Target, the pilus assembly protein PilZ from Betaproteobacteria (possibly one domain of it): MSGNILKVGFSNKNELAKAYIKQFKNGGIFVLDNHTLELGDEVFLIISLPEGNEPLAISGKVFWVSPSSAVGYRAGIGVQFNADRAGQDARSRIEVMLGGLLQNNMLEYYTF

Starting binder, an antibody Fv: VH: EVQLQQSGAELVRPGALVKLSCKASGFTFTKYRMHWVKQRPEQGLELIGWISPRKGKTIYDPKFQDKASITADTSSNTAYLQLSSLTSEDTAVYYCARERPPGLDYWGQGTTLTVSS VL: DIKMTQSPSSMSASLGESVTITCKASRDIDKWLSWYQQKPWKSPKTLIYYATFLADGVPSRFSGSGSGQDYSLTISSLESDDTATYYCLQVYKDPWTFGSGTKLELK

Predicted starting complex, target first:
Amino acid sequence: MSGNILKVGFSNKNELAKAYIKQFKNGGIFVLDNHTLELGDEVFLIISLPEGNEPLAISGKVFWVSPSSAVGYRAGIGVQFNADRAGQDARSRIEVMLGGLLQNNMLEYYTF
Amino acid sequence: EVQLQQSGAELVRPGALVKLSCKASGFTFTKYRMHWVKQRPEQGLELIGWISPRKGKTIYDPKFQDKASITADTSSNTAYLQLSSLTSEDTAVYYCARERPPGLDYWGQGTTLTVSS
Amino acid sequence: DIKMTQSPSSMSASLGESVTITCKASRDIDKWLSWYQQKPWKSPKTLIYYATFLADGVPSRFSGSGSGQDYSLTISSLESDDTATYYCLQVYKDPWTFGSGTKLELK
Repeated sequence: MSGNILKVGFSNKNELAKAYIKQFKNGGIFVLDNHTLELGDEVFLIISLPEGNEPLAISGKVFWVSPSSAVGYRAGIGVQFNADRAGQDARSRIEVMLGGLLQNNMLEYYTF
Repeated sequence: EVQLQQSGAELVRPGALVKLSCKASGFTFTKYRMHWVKQRPEQGLELIGWISPRKGKTIYDPKFQDKASITADTSSNTAYLQLSSLTSEDTAVYYCARERPPGLDYWGQGTTLTVSS
Repeated sequence: DIKMTQSPSSMSASLGESVTITCKASRDIDKWLSWYQQKPWKSPKTLIYYATFLADGVPSRFSGSGSGQDYSLTISSLESDDTATYYCLQVYKDPWTFGSGTKLELK
């Protein structure tokens, strides 16, 4: 198996909205745990969307890492999608699915 | 610009030892696993193994475990392939390649090794 | 080890045609497959990863498909520059293994 493969699934649109990072240049997703990954690490994401369609498969880089032992934070990493065709298609599909839920700010979940 | 610059061609005798190098530039060396690939004349490609430069972890194809040793020097951004007890079966072109999950995305130019009595 | 059976071993085709190269894995590899192009005296170049995704800079006339054990590379609108040997690579399980290659010649 290649290194840094991340599988993440969302049971509903609200959970996806909490994890989606619209503030990243190319969009991104927050993935719980994965404390061995560091900023700039290349990852390949397999994302299971709530509608039960075929998973998204996209390349990305770790762009955010939760502070270690930080009070009020969920431990995890923020992965920015790469600016390739797969990443652009994934961003568009997620943003269309979320619609008005794009008002949710992923950073709120990092800073608790 | 991502580049993998490999060392020059080698002509060596059977039983000798050789160390091939692959110098990386244009990317953060410690963020990528580095693979070594063998290609014998008129034959296909074979993966020898890989190294994680950050962790020092290596994985080998079992048929190369007693033949090859892969190392990395993070201060010089260089990966190495050492081949021991050379025979004519080791005559090949050797490539280094960078792993960008989920596969290999950049390849060195290759180093030709000729084992001749 | 996972054996990759690639076919055909060689083929000829004309400019503008479409060709398909296949790889069969000895077990289910769950789309963990890449395709590579190697021109004579050159190092391999990545074409496709995760069975269907184009690597950066690869023209859309290259496409990959498949799942389970059966995978294909299709090259449409063939150009003279497509003369090369094509390899599949399974990245499902160490050791990673290549197919035997398909040599494509343009008439």

The site combines the target's N-terminal residues, Met1 to Lys7, with an acidic stretch that includes Glu38, Asp41 and Glu42. It also takes in a hydrophobic strand surface formed by Ile5, Phe44, Ile46 and Ala57, and the loop residues Glu54 and Asp84. In the starting design, VH faces the acidic stretch, VL covers most of the hydrophobic surface, and both reach the N-terminus.

All structures and outcomes here are model predictions, untested by experiment. Binder residues are marked VH or VL and numbered sequentially along each chain; unmarked residues belong to the target. Each variant is built on the baseline, the best design up to that point.

## Variant 1: VH 100 and VL 32

VH Arg100Lys + VL Trp32Phe likely makes the binder tighter than the baseline. In CDR-H3, VH Lys100 still lies against Glu42 but lacks the arginine's salt bridge. In CDR-L1, the smaller ring of VL Phe32 keeps Met1, Ile5 and Ile46 while giving up Phe44.

Nearby, VL Asp30 gains a salt bridge to Lys7, and VL Val91 a backbone hydrogen bond to Ser2. A smaller ring may let the light chain settle closer, although this variant cannot separate the two mutations. Both are carried forward.

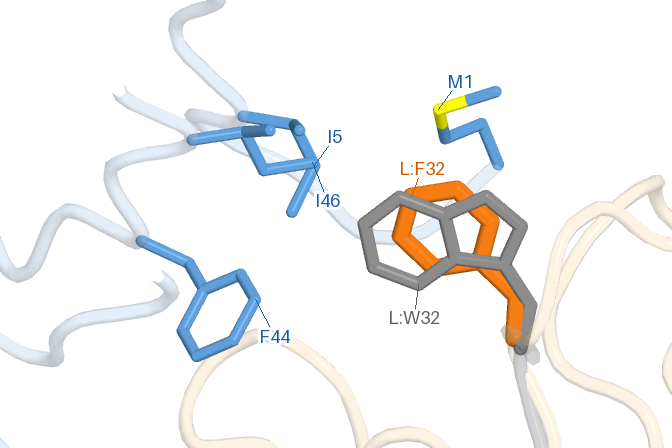
VL Trp32Phe beside Met1, Ile5, Phe44 and Ile46, with the old side chain in gray, the new one in orange and target residues in blue. Throughout, dashed lines are the polar contacts of just the one model drawn; the text goes by what most predictions agree on, which may be fewer bonds.

## Variant 2: VL 49 and 96

The binder with VL Tyr49Gln + Trp96Gln is predicted to be far weaker than the baseline. The framework residue VL Tyr49 rests on Phe44, and VL Trp96 of CDR-L3 rests on Ser2. With glutamine at both positions, the complex cannot be modelled with confidence. Exchanging broad rings for flexible polar chains probably removes support from two parts of the site, though either loss could dominate. The baseline stands.

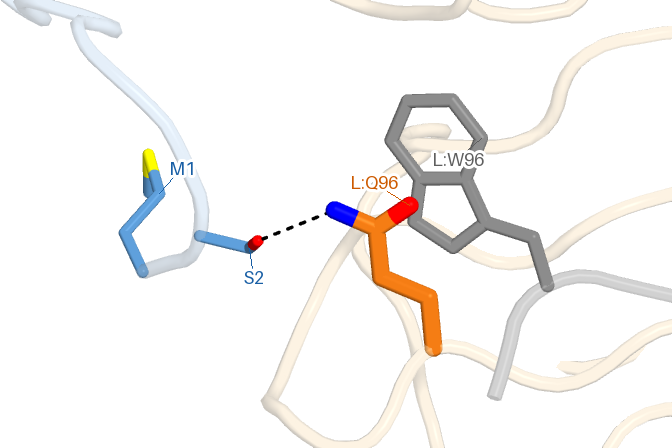
VL Trp96Gln, shown with Met1 and Ser2.

## Variant 3: VL 50

VL Tyr50Arg is a predicted regression from the baseline. The CDR-L2 tyrosine spans Phe44, Ile46 and Ala57, whereas arginine retains only Phe44. VH Lys31 also loses its packing on Gly40, and VH Lys100 its packing on Glu42. A slender, charged side chain seems a poor cover for this nonpolar patch, and the tyrosine stays.

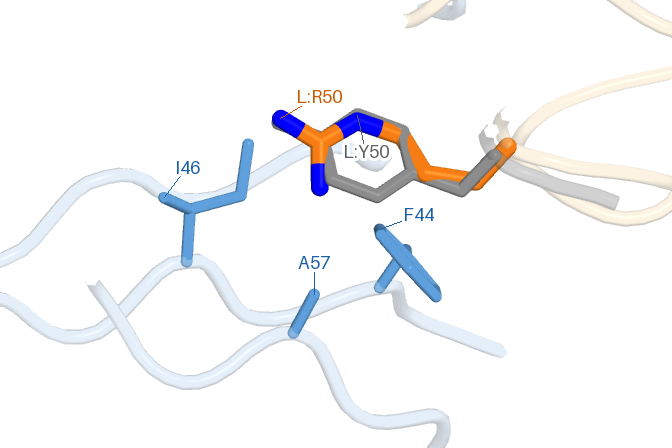
VL Tyr50Arg, shown with Phe44, Ile46 and Ala57.

## Variant 4: VL 53

VL Phe53Ile is expected to give a tighter binder than the baseline. This CDR-L2 phenylalanine lies on Ala57 and Ala86. Isoleucine keeps Ala57 and exchanges Ala86 for Phe44, joining the cluster formed with VL Tyr49 and Tyr50. The compact, branched side chain plausibly fits the main hydrophobic patch better than the ring does. This variant becomes the baseline.

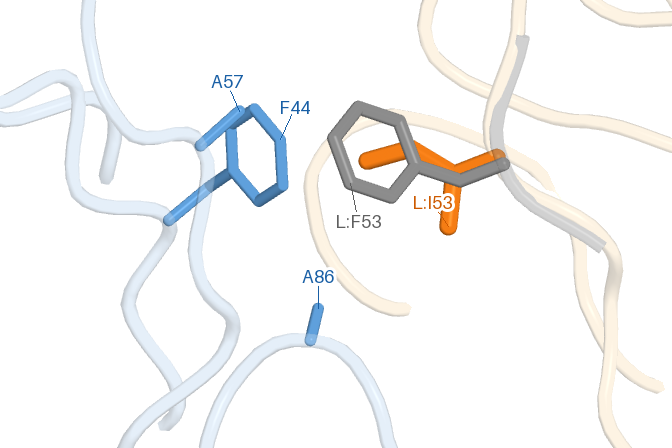
VL Phe53Ile, shown with Phe44, Ala57 and Ala86.

## Variant 5: VL 93

With VL Lys93Ile, predicted binding is comparable to the baseline. Lysine and isoleucine alike only graze Met1 from this CDR-L3 position. A hydrophobic side chain has little to offer when so little of it is buried, which may explain the indifference. The lysine is kept.

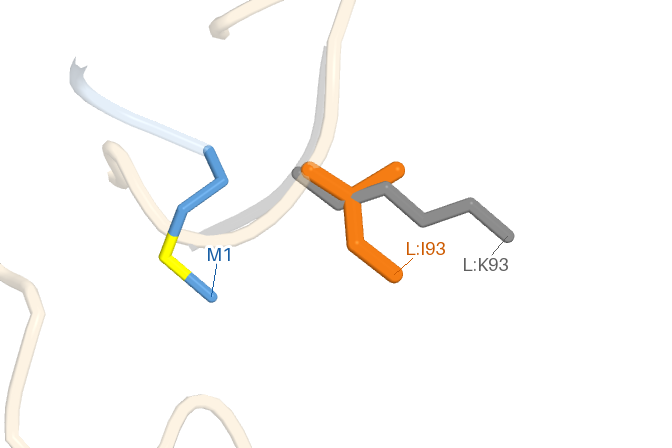
VL Lys93Ile, shown with Met1.

## Variant 6: VL 32

VL Phe32Ile marks a step down from the baseline in predicted binding. In the current model the phenylalanine packs against Ile5 and Ile46. Isoleucine reaches both, and Met1 as well, so the local contacts do not explain the decline.

Across the interface, VH Lys31 loses its salt bridges to Glu38 and Asp41. VH Lys55 gains a hydrogen bond to the Thr36 backbone, and VH Pro101 meets Asn4 and Glu42. Replacing the flat ring may shift the whole Fv at the expense of its charge pairing. VL Phe32 remains.

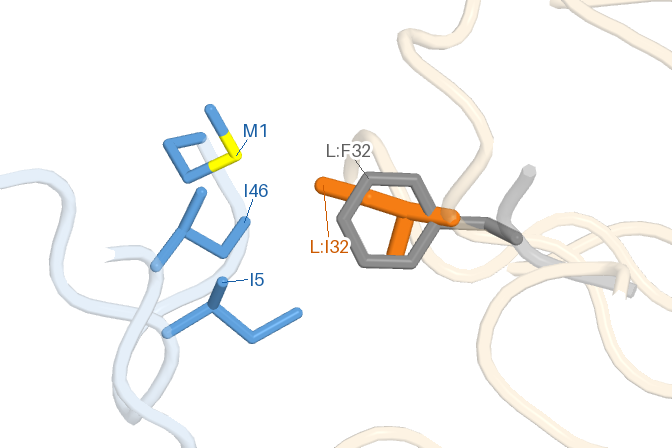
VL Phe32Ile, shown with Met1, Ile5 and Ile46.

## Variant 7: VH 32 and VL 50

VH Tyr32His + VL Tyr50Asp likely makes the binder far looser than the baseline. In CDR-H1, VH Tyr32 packs against Glu42 and hydrogen-bonds to it, while VL Tyr50 covers Phe44, Ile46 and Ala57. The variant yields no reliable binding arrangement. Aspartate is the stronger suspect, since it would put a short, charged group on the patch that already disfavors arginine, but the pair alone cannot establish this. Neither mutation is kept.

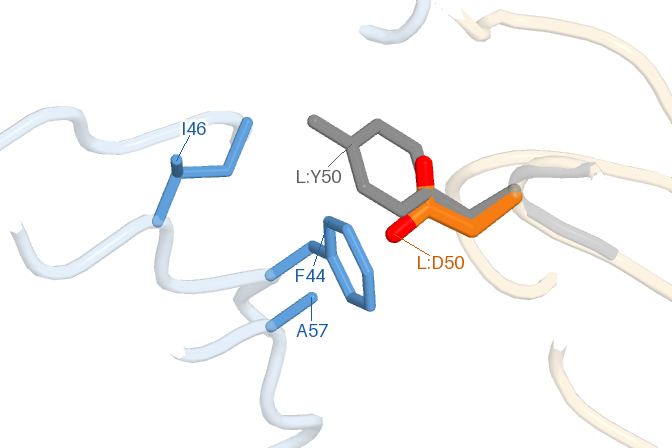
VL Tyr50Asp, with the variant laid onto the earlier design's pose beside Phe44, Ile46 and Ala57.

## Variant 8: VH 54 and 101

The binder carrying VH Arg54His + Pro101Met is modelled as much weaker than the baseline. VH Arg54 in CDR-H2 forms salt bridges with Glu38 and Asp41; histidine, shorter and mostly uncharged, makes no lasting contact. In CDR-H3, methionine packs on Ser2, Gly3 and Ile5, where proline only brushes the surface.

That added packing comes with losses: VH Glu99 lets go of Ser2, and VL Ile53 of Phe44. The missing charge, a distorted CDR-H3 or both could be responsible. The baseline is unchanged.

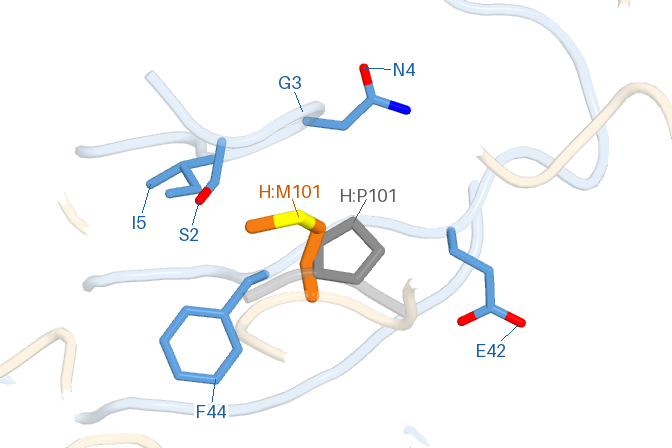
VH Pro101Met, shown with Ser2, Gly3, Asn4, Ile5, Glu42 and Phe44.

## Variant 9: VH 30, VL 30 and VL 55

VH Thr30Arg + VL Asp30Glu + VL Ala55Glu is a predicted improvement on the baseline. VH Thr30 in CDR-H1 has no stable contact, but arginine reaches Glu38 and forms a salt bridge. VL Glu30 preserves the CDR-L1 bridge to Lys7, and VL position 55 in CDR-L2 stays clear of the target with either residue. VH Lys31 loses its packing on Asp41 while keeping the charge pairing.

Extra positive charge at the acidic stretch is a plausible explanation, but no mutation is tested alone. All three enter the baseline.

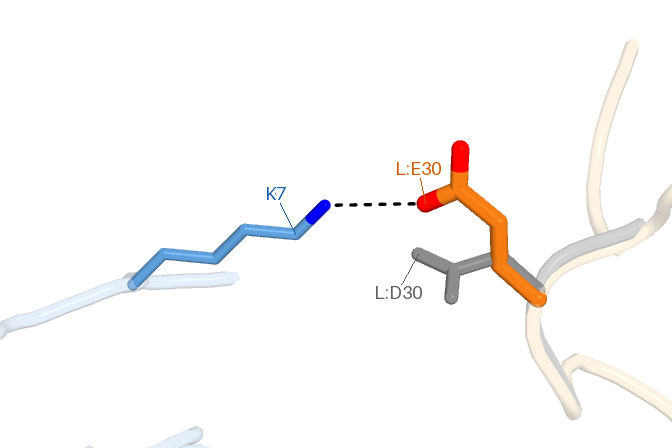
VL Asp30Glu, shown with Lys7.

## Variant 10: VH 99, VL 32 and VL 53

VH Glu99Gln + VL Phe32Met + VL Ile53Gln likely loosens binding greatly relative to the baseline. VH Glu99 in CDR-H3 hydrogen-bonds to Ser2 and the Gly3 backbone, whereas neutral glutamine only skims them. VL Met32 keeps Met1 and Ile5 but misses Ile46. VL Gln53 leaves Phe44 and lies loosely by Ala57 and Ala86.

VH Pro101 moves from Gly3 to Asn4, and VL Trp96 gains a hydrogen bond to Ser2. These apparently cannot offset the weakening of both polar and hydrophobic contacts. The blame cannot be divided, and none of the mutations is retained.

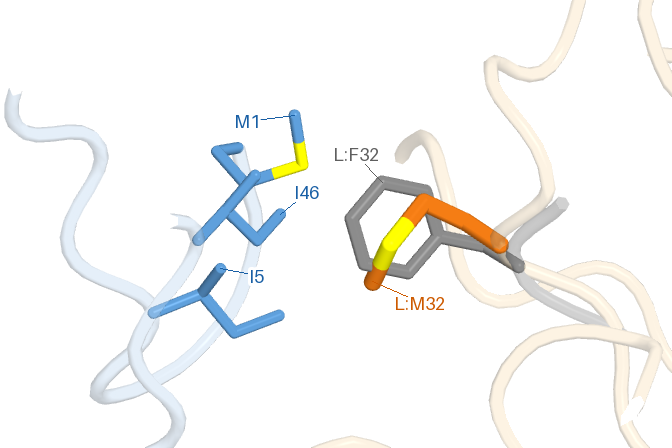
VL Phe32Met, shown with Met1, Ile5 and Ile46.

## Variant 11: VH 101 and VL 30

With VH Pro101Lys + VL Glu30Ser, the binder is predicted to be much weaker than the baseline. VH Lys101 trades the proline's packing on Gly3 for a backbone hydrogen bond to Ser2 and contact with Ser59, and VH Lys100 gains a salt bridge to Glu42. VL Ser30, short and neutral, loses the bridge to Lys7.

As in variant 8, a proline and a charge pair disappear together. The proline's rigidity may matter more than its modest contacts suggest, but its share is unresolved. The baseline holds.

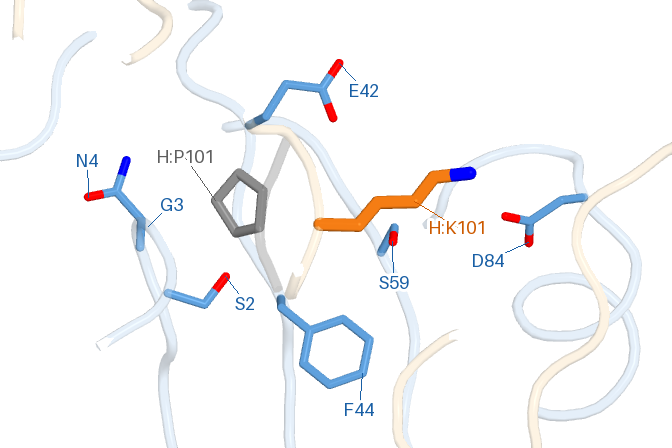
VH Pro101Lys, shown with Ser2, Gly3, Asn4, Glu42, Phe44, Ser59 and Asp84.

## Variant 12: VL 56

VL Asp56Ser brings no appreciable change from the baseline in predicted binding. The CDR-L2 aspartate sits at the fringe of the site, just touching Asp84, and serine makes no persistent contact. Removing a like charge might seem helpful, but water probably screens such a marginal pair already. The aspartate stays.

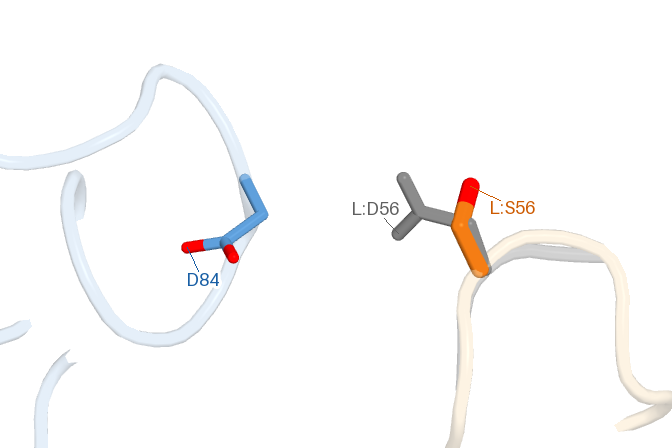
VL Asp56Ser, shown with Asp84.

## Variant 13: VL 92 and 94

VL Tyr92Leu + Asp94Leu likely makes the binder looser than the baseline. In CDR-L3, VL Leu92 keeps the backbone hydrogen bond to Met1, which needs no particular side chain, but loses the tyrosine's packing on that residue. VL Leu94, like the aspartate, hardly reaches Met1. The lost ring contact may be the cost, although an exposed leucine could also contribute. Neither is carried forward.

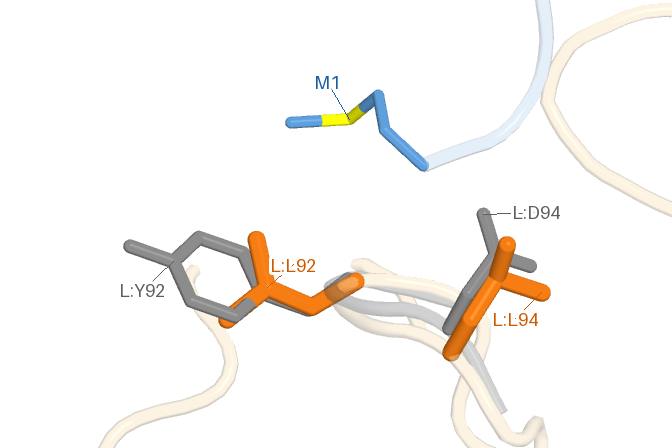
VL Tyr92Leu + Asp94Leu, shown with Met1.

## Variant 14: VH 102

The binder with VH Pro102Tyr is expected to be far weaker than the baseline. Both residues pack on Phe44, but their CDR-H3 neighbors change partners. VH Glu99 loses its packing on Ser2 and its hydrogen bond to the Gly3 backbone, while VH Pro101 slides from Gly3 to Asn4, Glu42 and Val43. A bulky residue without proline's backbone constraint appears to reshape the loop and loosen its hold on the N-terminus. The proline is retained.

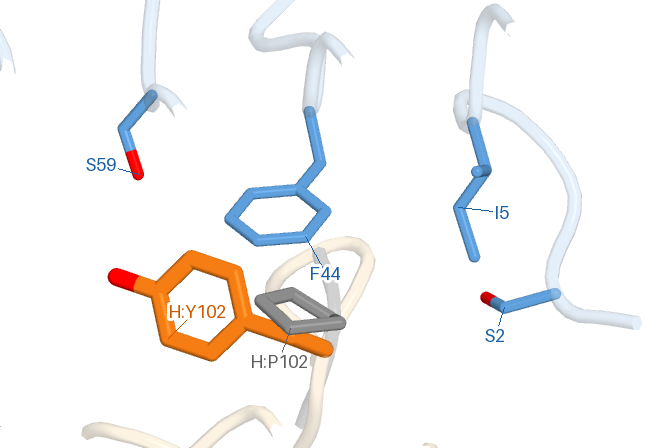
VH Pro102Tyr, shown with Ser2, Ile5, Phe44 and Ser59.

## Variant 15: VH 32

VH Tyr32His leaves predicted binding about level with the baseline. Histidine still packs on Glu42, though without the hydrogen bond. VL Trp96 gains contact with Met1, and VH Pro101 loses Gly3. The hydrogen bond thus seems dispensable, and the result points to VL Tyr50Asp as the main problem in variant 7, although the baseline has since changed. The tyrosine stays.

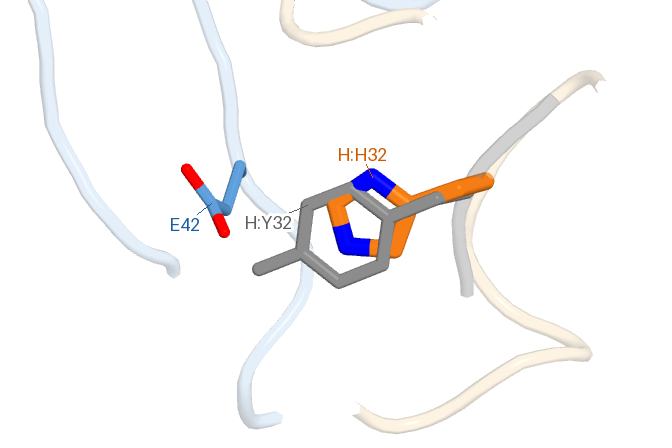
VH Tyr32His, shown with Glu42.

## Variant 16: VH 100

VH Lys100Arg likely makes the binder neither tighter nor looser than the baseline. This reversion keeps the packing on Glu42 and restores the salt bridge, whose benefit may be offset by the cost of stripping water from the charges. Because the two residues perform alike here, VL Trp32Phe is the likelier source of the gain in variant 1. The lysine remains.

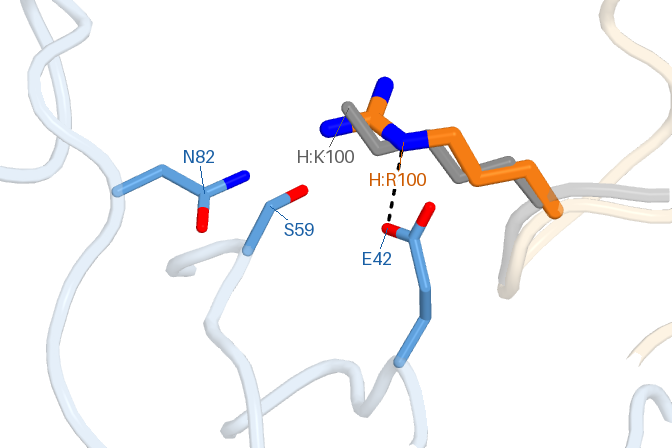
VH Lys100Arg, shown with Glu42, Ser59 and Asn82.

## Variant 17: VL 32, 53 and 92

With VL Phe32His + Ile53Ser + Tyr92His, the binder is predicted to be far weaker than the baseline. The original residues together cover Met1, Ile5, Phe44, Ile46 and Ala57. With smaller, more polar replacements, no dependable model of the complex emerges. Loss of hydrophobic cover is a reasonable inference, though it cannot be assigned to one position. The baseline stands.

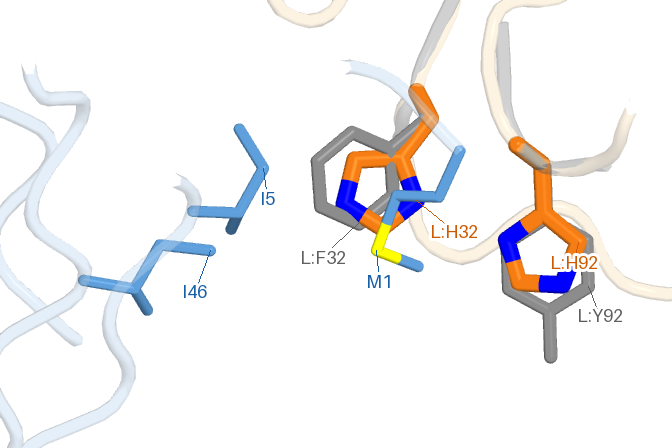
VL Phe32His + Tyr92His, with the variant laid onto the earlier design's pose beside Met1, Ile5 and Ile46.

## The resulting design

The best design is variant 9, which carries VH Thr30Arg + Arg100Lys and VL Asp30Glu + Trp32Phe + Phe53Ile + Ala55Glu. It is predicted to bind far better than the starting Fv, with a confidently modelled interface.

Final sequence: VH: EVQLQQSGAELVRPGALVKLSCKASGFTFRKYRMHWVKQRPEQGLELIGWISPRKGKTIYDPKFQDKASITADTSSNTAYLQLSSLTSEDTAVYYCAREKPPGLDYWGQGTTLTVSS VL: DIKMTQSPSSMSASLGESVTITCKASRDIEKFLSWYQQKPWKSPKTLIYYATILEDGVPSRFSGSGSGQDYSLTISSLESDDTATYYCLQVYKDPWTFGSGTKLELK

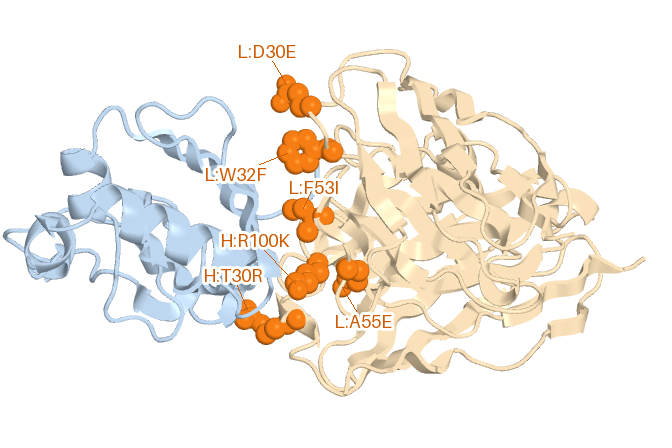
The whole final complex, with the target in pale blue, the binder in pale orange and side chains that differ from the start as orange spheres.

On the target's hydrophobic surface, the predictions favor well-fitted nonpolar side chains: phenylalanine at VL 32, tyrosine at VL 50 and isoleucine at VL 53. Shape seems to matter as much as hydrophobicity, since isoleucine helps at VL 53 and hurts at VL 32. The rings of VL Tyr49, Tyr92 and Trp96 are also worth keeping, though that evidence comes from combined mutations.

Around this core, the favored design pairs opposite charges. VH Arg30, Lys31 and Arg54 face Glu38 and Asp41, while VL Glu30 meets Lys7 and VL Lys31 meets Glu54. At the N-terminus, it holds Ser2 and Gly3 through VH Glu99, with VH Pro101 and Pro102 probably maintaining the loop's shape.

The models tolerate histidine at VH 32, either lysine or arginine at VH 100, and the substitutions tried at the peripheral VL 56 and 93. They argue against charged or polar residues on the hydrophobic patch, against removing the salt bridges to Glu38, Asp41 and Lys7, and against replacing the CDR-H3 prolines with larger residues, even when doing so creates new contacts.